An arginine just beyond a run of three glycines marked the binding site on the target, a bacterial toxin YdaT domain-containing protein from Enterobacteriaceae. The starting antibody Fv met this arginine with its light chain, while its heavy chain covered the glycine loop and neighbouring helices.

Target sequence: MQIKHELIRDVVRAWAVEINRENVGRAVSIEYFRMGGGALRLLPADAQNADHVNQQNLFRWLDSDSAQSKAKVRQLLPAILSALPRQLSARLVLANSMEYRALQQARAALDEAADAYVAATVVDLVNHITGSTSASVVLH

Starting design: VH: QVQLVQSGAEVKKPGASVKVSCKAFGYTSTGHAIHWVRQAPGQGLEWVGWILFYDGTTNYAQKFQGRVTMTRDTSISTAYMELSRLRSDDTAVYYCARPSPSSPGLAIWGQGTMVTVSS VL: DIQMTQSPSSVSASVGDRVTIACRASESVDFWLNWYQQRPGKAPQLLIYADNNLASGVPSRFSGSGSGTDFTLTINSLQPEDFATYYCQQQYEPPFTFGGGTKLEIK

Predicted starting complex, target first:
């Protein structure tokens, strides 16, 4: 299973919107060191300036498309999956599943159909209120 | 509590290959890296490379690229380093080492494996 | 590759002395600099990681300082067990190169 770098970036960024970048960096670092660490430029939580260092490096690597940054994020992937809330980690793990892709396509089609229904209903309502067939209104 | 125990000393002829093992005892996880560092007699430390236990991803110093192969067997918590086309200047003690959860430098070292390459 | 240069290559000192060992990187390693102690016939032991963080169990007489390219290991009030060889190592970018070592000998 190979998870695309840009998907990891998007999911971790969404998490950072909820709990901020320093808390994301801390959570990932805790899992990284619990799993035995490695060669990455991350600090354990009790080291000097750990929160700042960890978030700066994590998001630098996520935000970069260089081969080196992608390799660093791949080294972190087990820690990222372990640290993420279940709903977010599920998006990463299930991304290449044919069943999950089919579900996402069906949901998008359902949303599209719902939007079309609402648009048609608003057009019908406008025509009824104006007592006219001339209300070819494109709703925004 | 993590200990790294390496395979025993080896004597090889030039042109041969050697494979050193490094077995972890105590707590281990599949997310850590194992580094290999060598030290020629009376000389300093030289970084050879690392392997990530999770997926077997490796990084080798350019000097060893093409001659070194690092592998791991997660079922027995063992990392391996194989060095091929041995030369007399490959004579060294070869260490495996890893970070600990509280010390991200190379906090945990194996006892070292002496590899002697002589004609 | 980032080259690490240690000075001096050896130093003689007495128990109780203060000793300073220098390490210079050929390019900036920010603060990603580790120090190791190696006693004869033994594997190295981590002393300091990320410039100035003491590894678990390391006595407070050891300290590190520096940033960028210039780093210093200081040993305050030398003890008999401190006579060993000391190595710096950058852990900024692979290959994670070591300094040439500094041998600390009893005077």
């Amino acid at each position: 299973m190979q998870i695309k770098h840009e998907l990891i970036r998007d999911v971790v960024r969404a998490w950072a919107v909820e709990i901020n970048r320093e808390n994301v960096g801390r959570a990932v670092s805790i899992e990284y060191f619990r799993m035995g660490g490695g060669a990455l430029r991350l600090l354990p939580a009790d080291a000097q300036n750990a929160d700042h260092v960890n978030q700066q490096n994590l998001f630098r690597w996520l935000d970069s498309d260089s081969a080196q940054s992608k390799a660093k994020v791949r080294q972190l992937l087990p820690a990222i999956l372990s640290a993420l809330p279940r709903q977010l980690s599920a998006r990463l793990v299930l991304a290449n599943s044919m069943e999950y892709r089919a579900l996402q396509q069906a949901r998008a089609a359902l949303d599209e159909a719902a939007d079309a229904y609402v648009a048609a209903t608003v057009v019908d309502l406008v025509n009824h209120i104006t007592g006219s067939t001339s209300a070819s209104v494109v709703l925004h | 509590q993590v200990q790294l125990v390496q395979s025993g000393a080896e004597v090889k002829k030039p042109g041969a290959s050697v494979k050193v093992s490094c077995k972890a005892f105590g707590y281990t996880s599949t997310g850590h890296a194992i580094h290999w560092v060598r030290q020629a007699p009376g000389q300093g430390l030289e970084w050879v490379g690392w392997i990530l236990f999770y997926d077997g991803t490796t990084n080798y110093a350019q000097k060893f690229q093409g001659r070194v192969t690092m592998t791991r067997d997660t079922s027995i918590s063992t990392a391996y380093m194989e060095l091929s086309r041995l030369r007399s200047d490959d004579t060294a003690v070869y260490y495996c080492a890893r970070p600990s959860p509280s010390s991200p430098g190379l906090a945990i070292w194996g006892q070292g494996t002496m590899v002697t390459v002589s004609s | 590759d980032i080259q690490m240069t240690q000075s001096p290559s050896s130093v003689s000192a007495s128990v109780g002395d203060r000793v300073t060992i220098a390490c210079r990187a050929s390019e900036s390693v920010d603060f990603w600099l580790n120090w190791y102690q190696q006693r004869p016939g033994k594997a190295p032991q981590l002393l300091i990681y990320a410039d100035n963080n003491l590894a678990s169990g390391v006595p407070s007489r050891f300290s590190g300082s520096g940033s960028g390219t210039d780093f210093t290991l200081t040993i305050n009030s030398l003890q008999p067990e401190d006579f060993a060889t000391y190595y710096c190592q950058q852990q900024y970018e692979p290959p994670f190169t070591f300094g040439g070592g500094t041998k600390l000998e009893i005077k």

Residues are numbered sequentially along each chain, and the binder's are labelled heavy or light. However plausible they seem, all structures and binding effects here were computed, not measured. Each round modified the reference, meaning the best design up to that point.

## Round 1: light Y92D

The prediction for light Y92D was a setback. The tyrosine in CDR-L3 had rested against target R41 and hydrogen-bonded to it through the backbone. Aspartate stayed in contact and formed a salt bridge, but lost that hydrogen bond, while heavy D55 lost its salt bridge to target R74. Complementary charge apparently did not replace what the aromatic residue supplied. The starting design remained the reference.

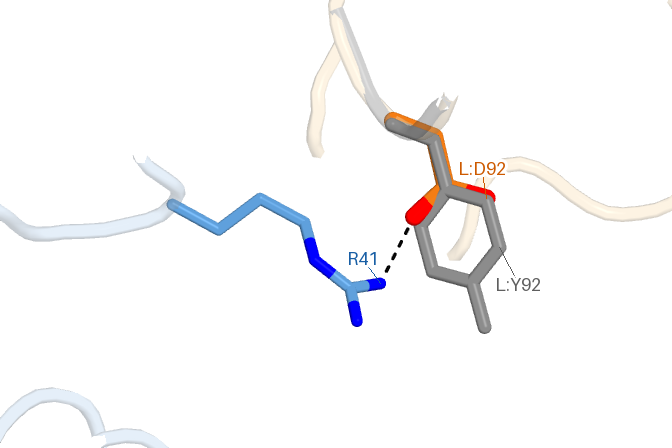
Light Y92D beside target R41, with the old side chain in gray, the new one in orange and the target in blue. These views use one predicted model apiece and draw its polar contacts as dashes; the text follows the consensus of the predictions, so the two can differ.

## Round 2: heavy S102L, light F31R and N53R

Computed for heavy S102L with light F31R and N53R: much weaker binding. Light F31 had lain against target V53, whereas heavy S102 only grazed target P44, and light N53 target A47 and Q48. No reliable complex emerged, so the contacts could not identify the cause. None of the substitutions was kept.

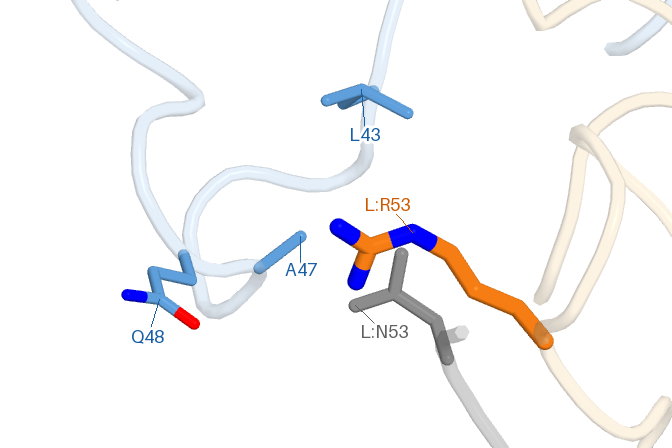
Light N53R with target L43, A47 and Q48.

## Round 3: heavy G31L and P99Q, light W32M

The variant carrying heavy G31L and P99Q with light W32M was modelled as a severely compromised binder and was discarded. Heavy G31 had skimmed target M35 and G37, heavy P99 had covered target G37 and G38, and light W32 had spanned target R41, L42, L43 and V53. Losing the broad indole ring may have been costly, but the variant could not be placed with confidence and no substitution was isolated.

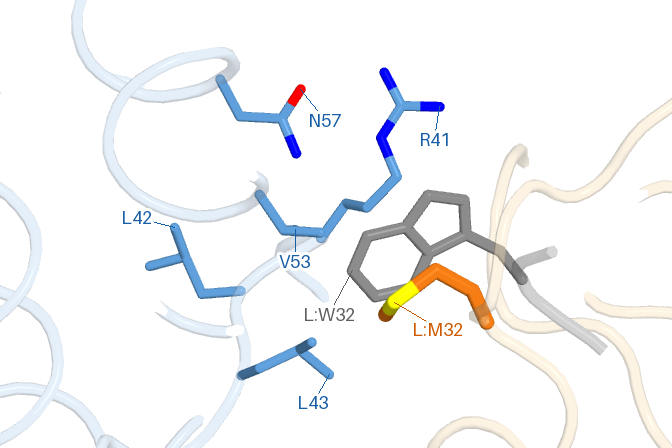
Light W32M with target R41, L42, L43, V53 and N57.

## Round 4: heavy P101E

For heavy P101E, the predicted result was an improvement. The proline in CDR-H3 had hardly reached target F33 and P44, whereas glutamate packed against target F33 and R34. Its longer reach, and perhaps its negative charge near an arginine, seemed to outweigh the loss of the salt bridge between heavy D55 and target R74. This variant became the reference.

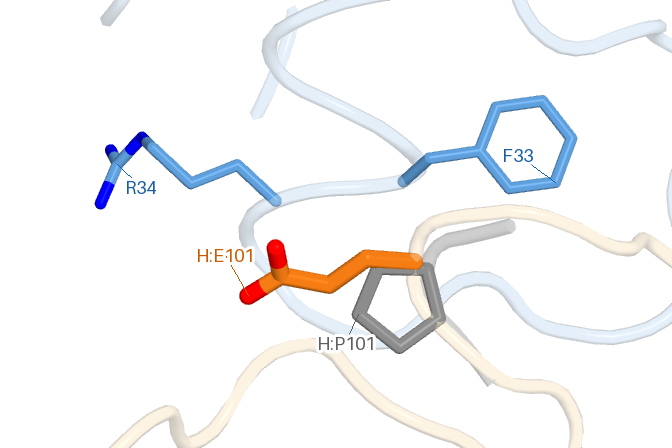
Heavy P101E with target F33 and R34.

## Round 5: heavy H32L and A33T

Computed for heavy H32L with A33T: tighter binding. The histidine in CDR-H1 had contacted target G36 and shared a backbone hydrogen bond with target M35. Leucine instead settled against target Y32, M35, G37 and P78, bonding to the backbone of that glycine. Heavy T33 still touched target G38 but lacked alanine's backbone bond to target G37.

Elsewhere, heavy Y54 and D55 engaged target R74, and heavy S29 released target M35. Covering a hydrophobic patch with leucine was a plausible source of the gain, although the substitutions were not tested separately. Both were carried forward.

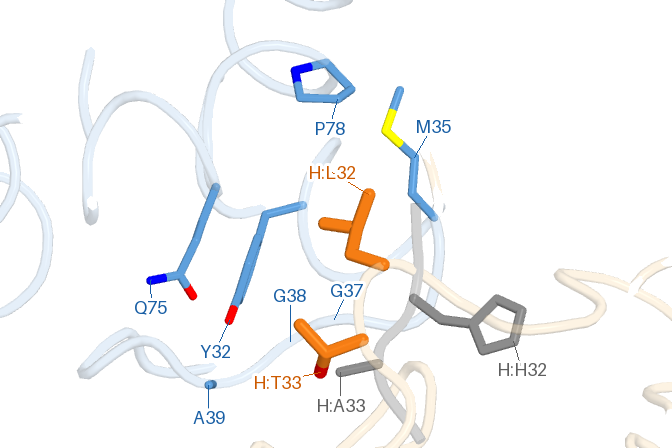
Heavy H32L and A33T with target Y32, M35, G37, G38 and P78.

## Round 6: heavy G31T, light A50M

The variant with heavy G31T and light A50M behaved in the model as a far poorer binder. Threonine, like the glycine before it, scarcely met the target, while methionine made fuller contact with target L43. A hydrogen bond to target G37 shifted from heavy L32 to heavy T33, and heavy Y54 and D55 let go of target R74. Either larger side chain might have disturbed the fit, and the reference stood.

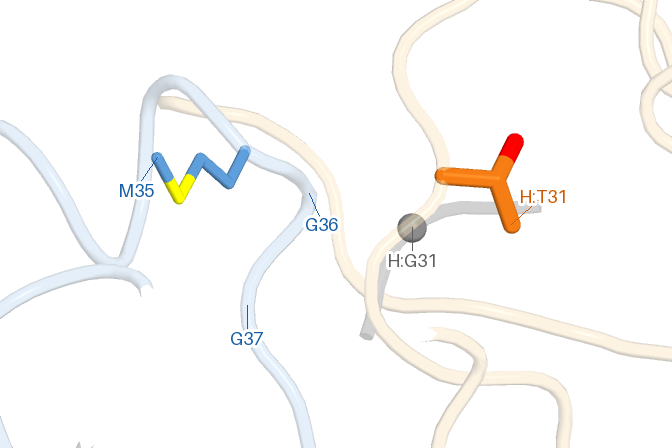
Heavy G31T with target M35, G36 and G37.

## Round 7: heavy T57V, light Y92F and E93M

Heavy T57V with light Y92F and E93M amounted to a predicted setback. Light F92 preserved the tyrosine's interactions with target R41, and heavy V57 gave up only a marginal contact with target R74. Light M93, however, lost the glutamate's salt bridges to target R41 and K72, and heavy L32 slipped off the side chains of target Y32 and M35. Removing an acid from a basic surface was a likely, though unproven, cause. The set was dropped.

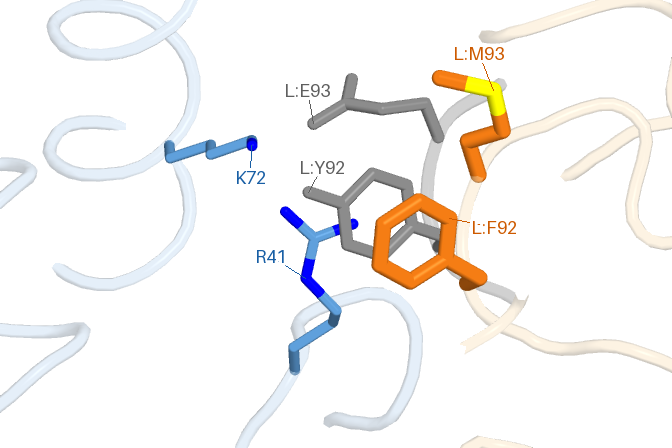
Light Y92F and E93M with target R41 and K72.

## Round 8: heavy S102W, light Y49I

Computed for heavy S102W with light Y49I: much weaker binding. Tryptophan merely brushed target P44, as serine had. The framework tyrosine had packed against that same proline, but isoleucine found no lasting contact, suggesting that a flat ring suited it better. Heavy W50 also left target A39, and heavy E101 left target F33. The effects could not be separated, and neither substitution was retained.

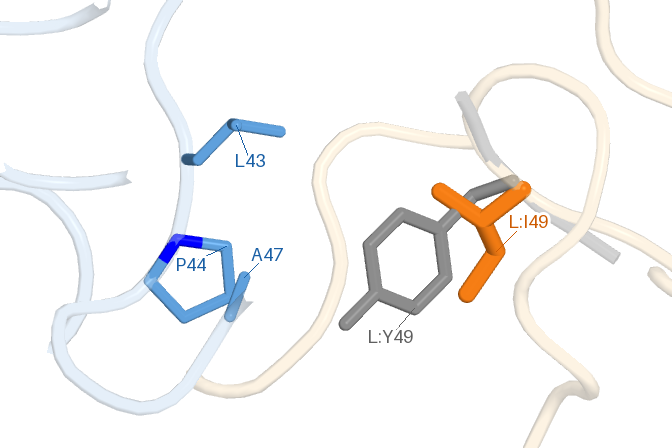
Light Y49I with target L43, P44 and A47.

## Round 9: heavy G31D, D55S and E101D

The heavy G31D, D55S and E101D variant was predicted to be a badly compromised binder. It placed a charge near target M35 and the glycine loop, removed the acid paired with target R74, and shortened the side chain lying on target F33 and R34. Any of these could have hurt, but there was no dependable bound structure to show which. The reference was unchanged.

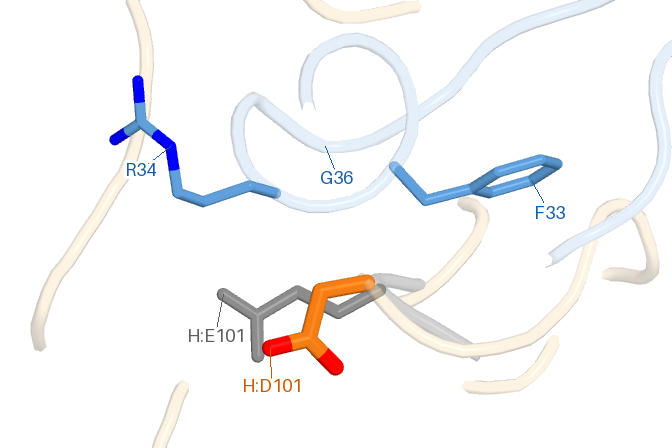
Heavy E101D with target F33, R34 and G36.

## Round 10: heavy L32F and E101L

The prediction for heavy L32F with E101L was a large setback. Phenylalanine contacted target G36 instead of the leucine's patch of target Y32, M35 and P78. Heavy L101 still met target R34 but no longer packed against target F33. Hydrophobicity alone seemed insufficient without a matching shape, and the pair was set aside.

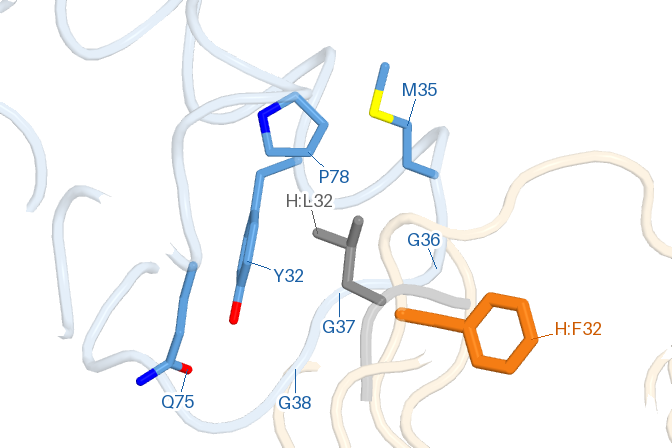
Heavy L32F with target Y32, M35, G36, G37 and P78.

## Round 11: heavy L32Q, light W32Y

Much weaker binding was computed for heavy L32Q with light W32Y. The polar glutamine only skirted target M35 through G37, losing the leucine's packing and backbone bond. Light Y32 kept target R41 and hydrogen-bonded to target N57, but gave up the tryptophan's hold on target L42, L43 and V53. Reduced nonpolar contact on both chains probably explained the decline, and neither substitution went forward.

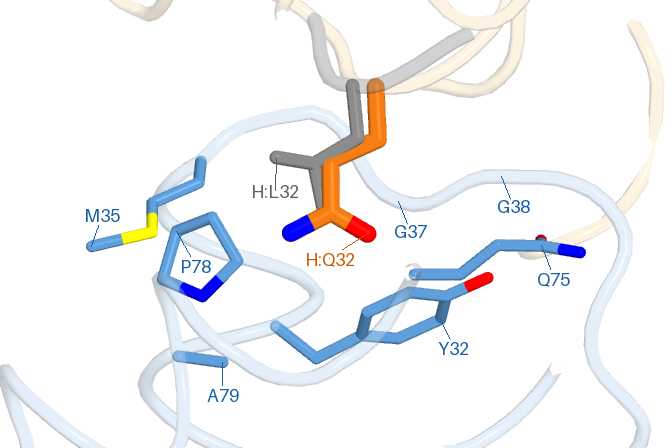
Heavy L32Q with target Y32, M35, G37 and P78.

## Round 12: heavy G31L, P99V and P104A

The heavy G31L, P99V and P104A variant was modelled as an improved binder and became the reference. Where glycine had made little contact, heavy L31 covered target Y32, M35, P78 and A79 and formed backbone hydrogen bonds with target M35 and G37. It largely took over this patch from heavy L32, which moved onto target G36. Heavy V99 kept the proline's contacts with target G37 and G38 and added target F33, which heavy A104 now touched only lightly.

The gain belonged to the set as a whole. Heavy G31L had also appeared in round 3, showing that a poor combination need not condemn each of its members.

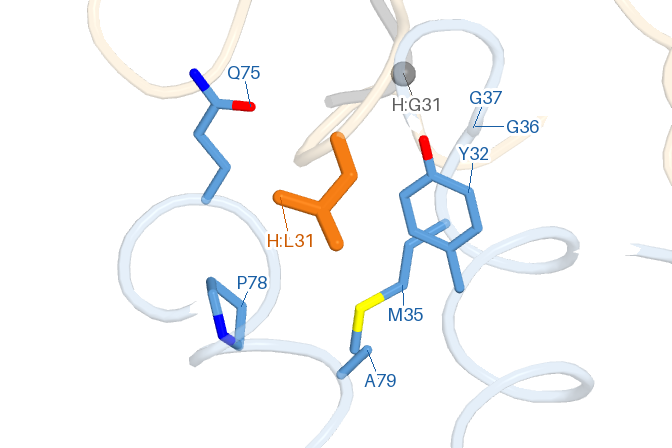
Heavy G31L with target Y32, M35, G37, P78 and A79.

## Round 13: heavy L52N, E101D and A104P

For heavy L52N, E101D and A104P, the predicted result was a setback. Heavy N52 barely reached target Q75, against which leucine had packed, and the shorter heavy D101 lost the glutamate's packing with target F33 and R34. The restored proline contacted target F33 and P44, but heavy V99 lost target F33. The proline apparently did not offset these losses, so the reference stayed.

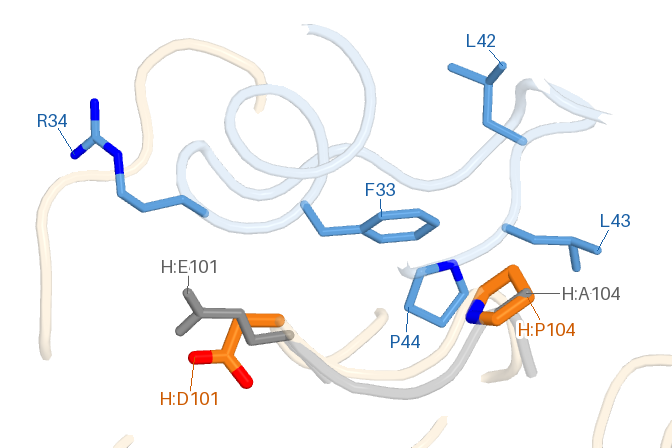
Heavy A104P and E101D with target F33, R34, L42, L43 and P44.

## Round 14: heavy S100Y, light W32Y

Computed for heavy S100Y with light W32Y: far weaker binding. Heavy Y100 found no stable partner where serine had grazed target F33. Light Y32 retained target R41, L42 and L43 but again missed target V53, and heavy T30 and L31 lost backbone bonds to target M35 and G37, respectively. The smaller ring on the light chain may have contributed. Both substitutions were rejected.

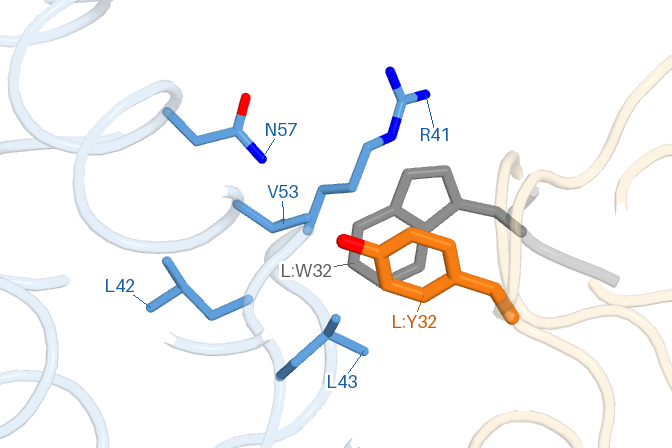
Light W32Y with target R41, L42, L43, V53 and N57.

## The resulting design

The best design came from round 12 and was predicted to bind far better than the start. It carried heavy G31L, H32L, A33T, P99V, P101E and P104A, with the light chain unaltered.

Final design: VH: QVQLVQSGAEVKKPGASVKVSCKAFGYTSTLLTIHWVRQAPGQGLEWVGWILFYDGTTNYAQKFQGRVTMTRDTSISTAYMELSRLRSDDTAVYYCARVSESSAGLAIWGQGTMVTVSS VL: DIQMTQSPSSVSASVGDRVTIACRASESVDFWLNWYQQRPGKAPQLLIYADNNLASGVPSRFSGSGSGTDFTLTINSLQPEDFATYYCQQQYEPPFTFGGGTKLEIK

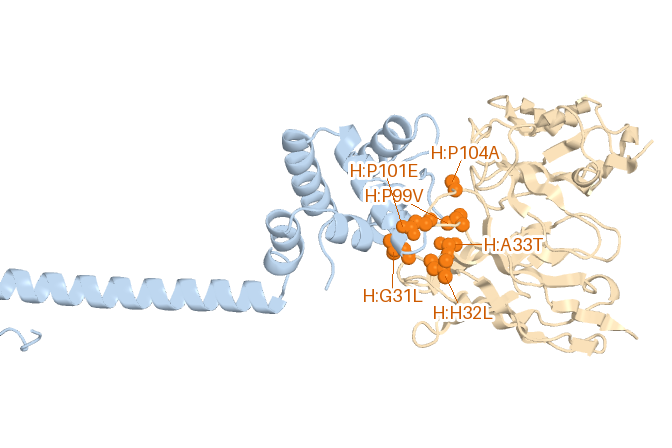
The final complex, with the target in pale blue, the binder in pale orange and side chains that differ from the start as orange spheres.

On the heavy chain, the predictions favoured leucines at positions 31 and 32, covering the patch of target Y32, M35 and P78 and the adjoining glycine loop, with CDR-H1 bonded to the target backbone. They also favoured a compact nonpolar heavy V99 against target F33, and a full-length glutamate at heavy 101 reaching target F33 and R34. On the light chain, they favoured keeping aromatic F31, W32, Y49 and Y92 along the target surface from R41 to V53, and tentatively the acid at light 93.

The changes to avoid, mostly inferred from combined substitutions, were shrinking light W32, removing the other light-chain rings, shortening heavy E101, and putting polar or aromatic residues in place of the CDR-H1 leucines. Overall, the predictions favoured well-fitted packing and backbone hydrogen bonds over added bulk or a new salt bridge.